Editing a nanobody against a DUF3299 domain-containing protein

Our starting design was a nanobody that sat against a DUF3299 domain-containing protein from Acetobacteraceae, with CDR1 and CDR2 by a short helix and CDR3 reaching across to the neighbouring loops and a strand. Nobody measured binding here: the structures and outcomes alike were computed predictions.

The target: MTARMAAMFGLVLVAAGAAAAQEGELWEPATTTAMAITGRVTFAPDRITFGNRASLPLEPAGEIPNFRAEGQRVTAALYRVTEPANPVLLRGSRLCAQGRPVRAIVVWQPPPIGAAPPGPSRAMAAFSSQTTPQEAEAAGSCGTFHYEVPQPRGPR

The starting nanobody: QVQLQESGGGLVQPGGSLRLSCTASESNIEIIFMGWYRQISGKERELVARIFNAGSQIDYSDSVKGRFTITRDNTKNTVYLQMNSLKRGDTAVYYCNALIFYSERYRDIWGQGTQVTVSS

The predicted pose of the binder on its target:
């Protein structure tokens, strides 16, 4: 019954957004793409902040049921970038091609692969189109980035 | 359709040396980094060395620092891994890996792997 804990996916982010805009969910890079381009991400429903402190303002724009990512179907969260931009990130990189502002970010939790990490996984895709995408590689996709949410250490 | 073409693996005695090379097949790509991972039998694939094009940052795993050297030839989209003072524990399949920006998106690409065996 409580398995609708999409809460940890969407509701946790919503709950954190109001009280802890500066304390959004911390995403550690899980792939070399995320490490090289974005670094550590702080994600809140109203703002995503990248490892070099560049940020994009966001507005939640609903869910995408059956969003296709990496051969799987997931419920993803759609965020519109309220001030579209394509800021410089780590090592002079950007999320999208030069001249293509980021207009939307889609976030999902990838299914586990092999040995499950200790904490939840996060993935995002950035888009230069505001058309609601049905898959991570839809038109206007700039790439997909993977992360893990750190778990608190147990007592010692 | 960008492919990584690897060469240089083989059999070598402990204390010996090998040089791996890896070339990206397309000339009109933006390379973010190129490098090498390895998979030791029974273990997860791990970083060996990586060189970034911007800023020339180089990452090495602790297990290879001082013994392995990665270098880049940007005129050929090629990286080399000079592996010196090889040990039995370096026996693995070595995979070239690159992050590129091609056809308007980031792509993480891998070679097919080349076996390095350190054995007497």

I number each chain sequentially, without an antibody scheme. The binder's Ile32, Phe33, Arg50 and Leu99 lay along the target helix, from Thr32 to Ile37. CDR2 met the target's Arg91, while the binder's Tyr106 nestled between the helix and the target's Leu95 and Phe145.

The first mutant was F52Y/Q57D, in CDR2. Phe52 had rested on the target's Met35 and Arg91, and Gln57 had hydrogen-bonded to that arginine. In silico, the pair raised predicted affinity, and this became the current lead. Tyr52 stayed on Arg91 and Asp57 formed a salt bridge with it, though packing on the target's Met35 and Glu137 loosened. Charge pairing probably helped, but the edits were not tested separately.

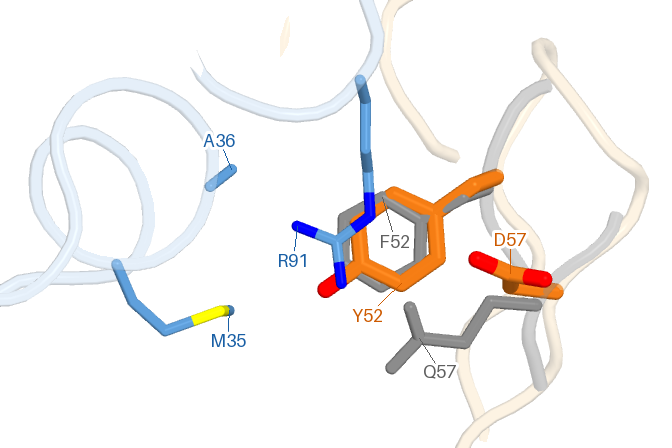
F52Y/Q57D by target Met35 and Arg91, with old side chains gray, new ones orange and target residues blue. Here and below, any dashes link polar atoms that lie close in one sampled model; a bond that most other predictions lack is treated as absent in the text.

Next came D108Q, in CDR3, where Asp108 had only grazed the target's Thr32 and Thr33. When you put this edit into the binder, predicted affinity fell, so it was dropped. Gln108 did hydrogen-bond to Thr32. But these threonines begin the helix, where exposed backbone amides tend to welcome a negative charge, and losing that charge may have cost more.

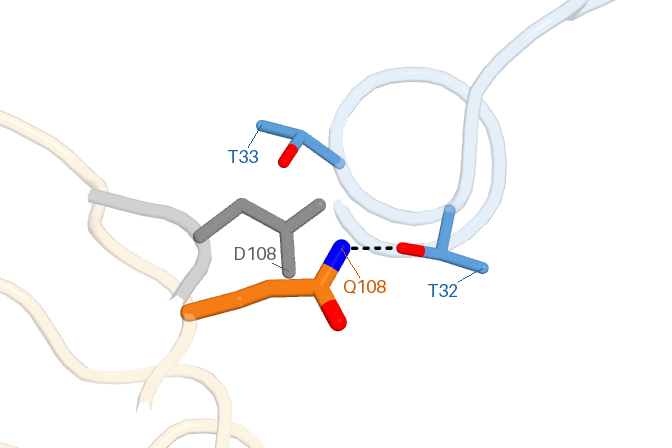
D108Q beside target Thr32 and Thr33.

L99M/R105N also changed CDR3. Leu99 had leaned on the target's Thr33 and Ile37, while Arg105 had a salt bridge to its Glu137 and hydrogen bonds to Ser141 and the Ala136 backbone. The prediction was that these edits might render the binder far less potent at binding than the current lead, which stayed. No reliable binding arrangement emerged. Asparagine lacks arginine's reach and charge, but methionine could also have fitted the helix poorly.

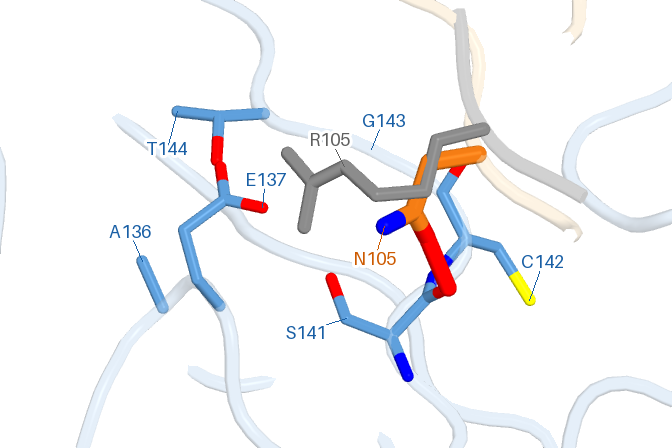
R105N near target Ala136, Glu137 and Ser141.

Y52K/R105Q replaced the ring lying on the target's Arg91 and the arginine paired with its Glu137. Owing to these edits, the modelled complex weakened greatly, and both were discarded. The binder's placement was uncertain. Lysine may have repelled Arg91, and glutamine could not have kept the salt bridge.

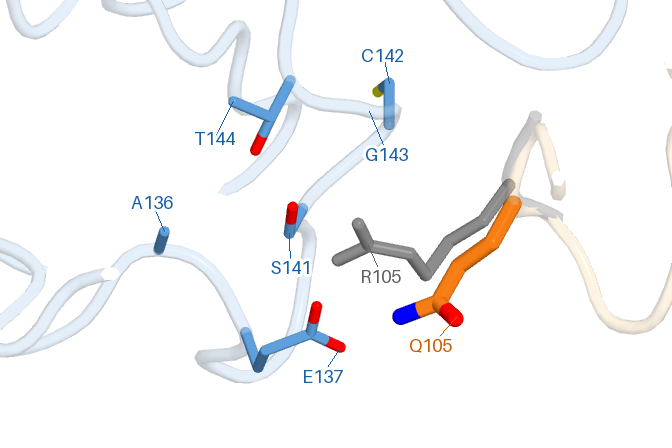
R105Q, laid onto the earlier design's pose, near target Glu137 and Ser141.

G55D added a side chain in CDR2, where glycine had made no lasting contact. In silico, it raised the expected affinity and was carried forward. Asp55 settled against the target's Arg91 and formed a salt bridge. This edit stood alone, suggesting that the arginine could profitably take another acidic partner alongside the binder's Asp57.

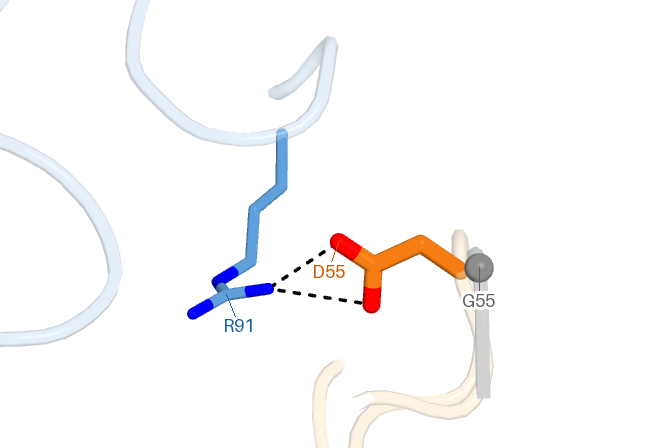
G55D beside target Arg91.

Then came Y52N/D108H. Tyr52 had lain against the target's Arg91, and Asp108 had brushed the start of its helix. When you put these in, computed affinity fell sharply, and the current lead stood. There was no trustworthy pose to inspect; losing the ring, the acid or both could have been responsible.

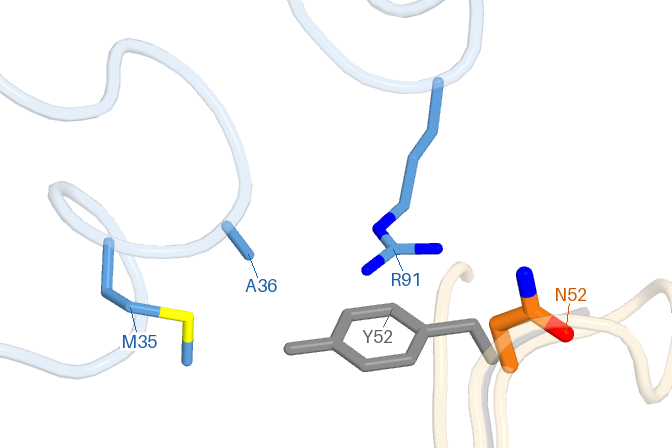
Y52N, laid onto the earlier design's pose, near target Met35 and Arg91.

Y52I/Y106H exchanged that same ring together with Tyr106 in CDR3, which had sat among the target's Thr33, Ile37, Leu95 and Phe145 and hydrogen-bonded to the Arg94 backbone. Modelling suggested that the pair might make a far weaker binder than the current lead, so it was set aside. The mutant found no convincing placement. Smaller, more polar histidine may have filled that largely hydrophobic pocket poorly, though Ile52 could share the blame.

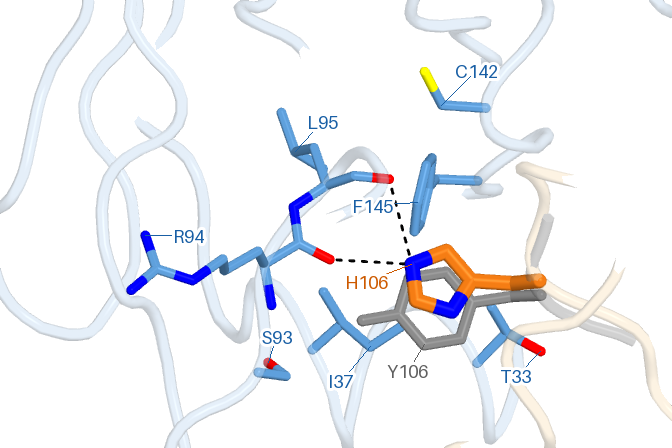
Y106H among target Ile37, Arg94, Leu95 and Phe145.

F33V/F101I swapped aromatic rings for smaller, branched side chains. Phe33, in CDR1, had touched the target's Thr32 and Ala36, and Phe101, in CDR3, its Cys96 and Ala97. Owing to these edits, the predicted complex strengthened, and the mutant became the current lead. Val33 retained Thr32, and Ile101 retained Ala97. Elsewhere, the binder's Arg50, Asn97 and Glu104 gained contacts with the target's Met35, Thr32 and Gln98, respectively, while binder Ile32 left target Ile37. Less bulk perhaps let the surfaces settle together differently.

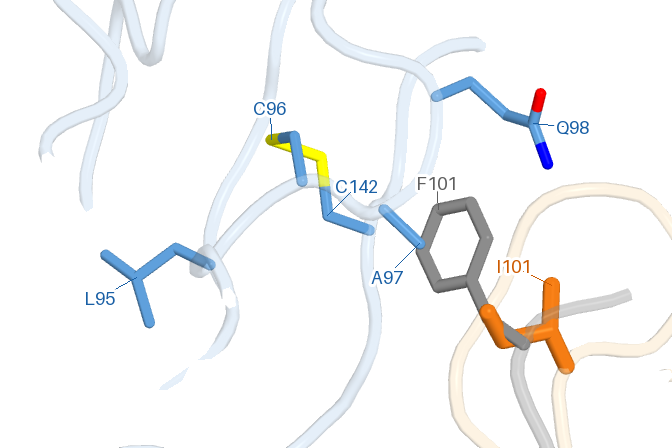
F101I beside target Cys96, Ala97 and Gln98.

Y106F removed just the hydroxyl from the tyrosine that hydrogen-bonded to the target's Arg94 backbone. In silico, it lowered predicted affinity drastically and was not kept. The binder could no longer be placed with confidence. Since phenylalanine preserves the ring, I infer that the hydroxyl's bond helped anchor CDR3.

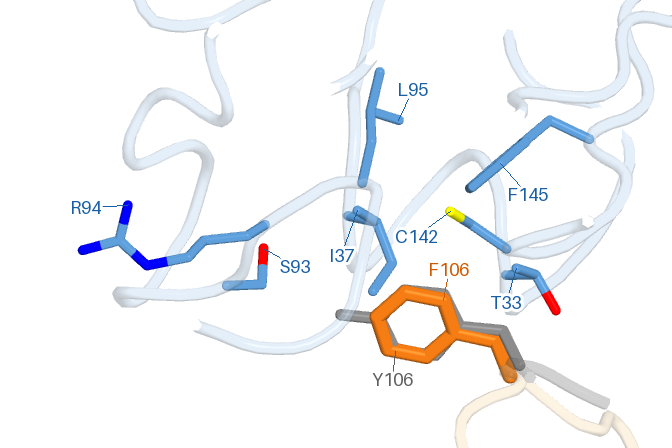
Y106F among target Ile37, Arg94 and Phe145.

Y52G/Y106W removed the side chain on the target's Arg91 and enlarged the one against its Ile37 and Phe145. When you put both in, predicted affinity plunged, leaving the current lead in place. No dependable structure resulted. Tryptophan may have been too bulky and lacked the hydroxyl, while glycine may have loosened CDR2.

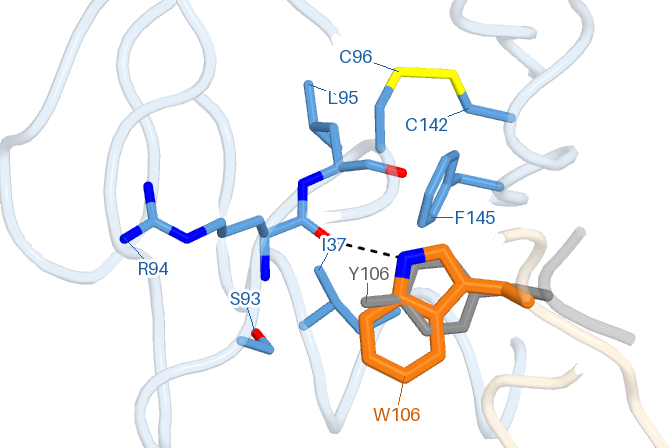
Y106W among target Ile37, Arg94, Leu95 and Phe145.

I100V/D108E made conservative changes in CDR3. Ile100 had no persistent contact, and Asp108 by now hydrogen-bonded to the backbone of the target's Thr32 and Thr33. The calculation indicated that these edits might render the binder more potent at binding than the current lead, and both were kept. Glu108 held the backbone bonds, added bonds to the threonine side chains and pressed against Thr32, whereas Val100 remained unengaged. The longer acid plausibly capped the helix better, although an indirect contribution from valine could not be excluded.

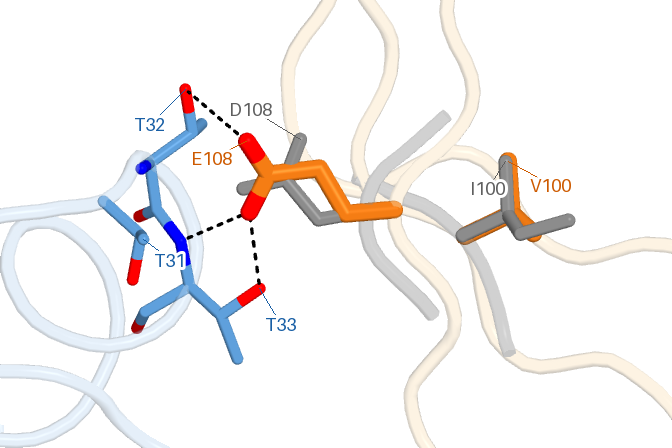
I100V/D108E with target Thr31, Thr32 and Thr33.

In E104T/Y106F, the old glutamate had skimmed the target's Gln98 and Ser141, and the tyrosine had bonded to its Arg94 backbone. Owing to this pair, the computed complex weakened severely, and neither edit survived. Thr104 made only glancing contacts. Phe106 occupied the pocket without the Arg94 hydrogen bond, and the binder's Val33 and Ile101 lost their packing. As with Y106F alone, a ring by itself seemed insufficient.

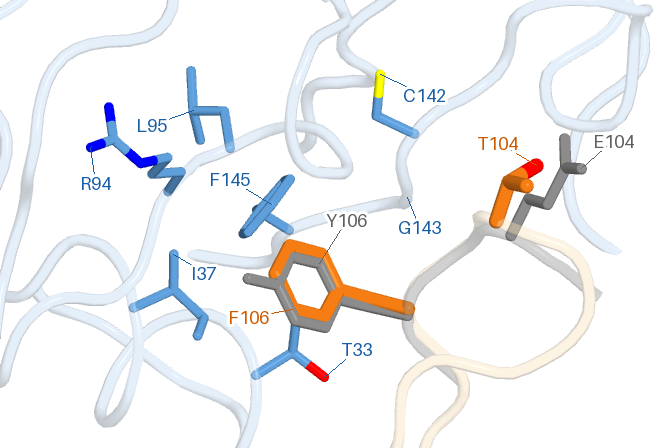
E104T/Y106F with target Ile37, Arg94 and Phe145.

D55N/R105I neutralised residues that had formed salt bridges, Asp55 with the target's Arg91 and Arg105 with its Glu137. In silico, the edits lowered expected affinity, and the current lead remained. Both replacements scarcely reached the target, and the binder's Arg50 slipped off target Met35. The missing charge pairs were the likely cause, in unknown proportions.

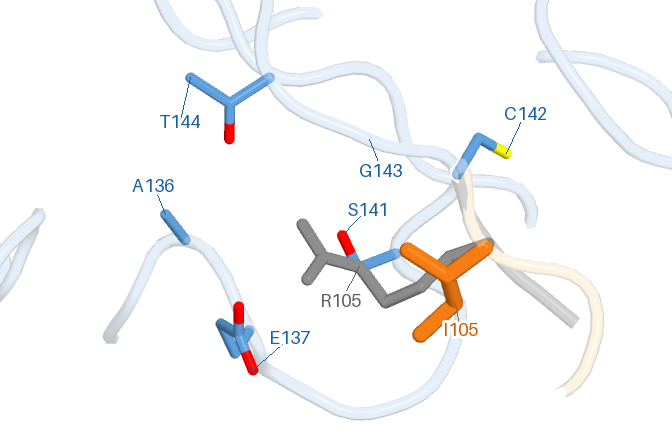
R105I near target Glu137, Ser141 and Cys142.

Y52L put an aliphatic side chain where tyrosine had rested on the target's Arg91. When you put it into the binder, modelled affinity fell, so tyrosine stayed. Leu52 touched both Met35 and Arg91, and binder Glu104 gained a salt bridge to target Arg100. However, binder Asp55 lost its bridge to Arg91, and Ile101 left target Ala97. The flat ring may have held Arg91 in position for its acidic partners.

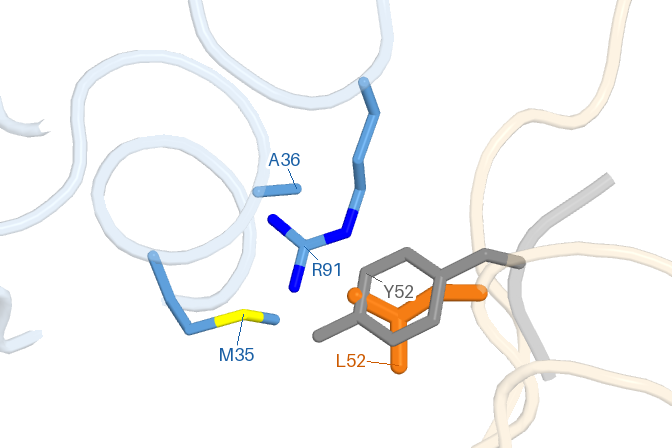
Y52L beside target Met35 and Arg91.

D57N/Y106R altered an acid paired with the target's Arg91 and the tyrosine against its Ile37, Ala97 and Phe145. By prediction, these edits might leave the binder far less potent at binding than the current lead, and they were dropped. The pose was unresolved. Burying arginine among hydrophobic residues was probably costly, as giving up the Asp57 salt bridge may also have been.

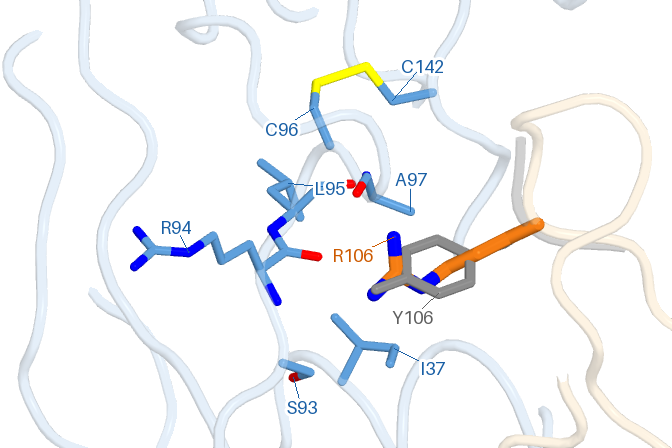
Y106R, laid onto the earlier design's pose, near target Ile37, Arg94 and Leu95.

The best design overall therefore carried F33V/F52Y/G55D/Q57D/I100V/F101I/D108E. It was predicted to bind far better than the start, with a confidently modelled interface.

Its sequence: QVQLQESGGGLVQPGGSLRLSCTASESNIEIIVMGWYRQISGKERELVARIYNADSDIDYSDSVKGRFTITRDNTKNTVYLQMNSLKRGDTAVYYCNALVIYSERYREIWGQGTQVTVSS

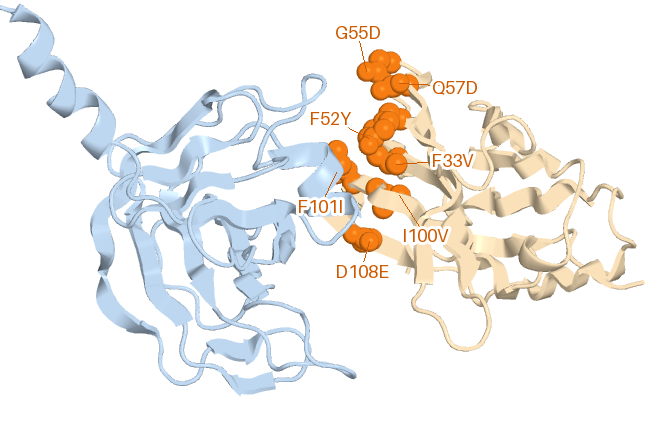
The final complex, with the target pale blue, the binder pale orange and side chains differing from the start as orange spheres.

So what did this target want? The predictions favored tyrosine at binder position 106, with its ring against the target's Ile37 and Phe145 and its hydroxyl on the Arg94 backbone. Around the target's Arg91, they favored the binder's aromatic Tyr52 and acidic Asp55 and Asp57. They also favored an acid at 108 facing the start of the helix, glutamate in the best design, and the long, positive Arg105 opposite target Glu137. Modest hydrophobic side chains at binder positions 33, 99 and 101 completed the fit, though the evidence there, as at 57 and 105, came from paired edits. The predictions argued against neutralising those charges, removing the ring at 52 and, above all, replacing Tyr106, even with phenylalanine.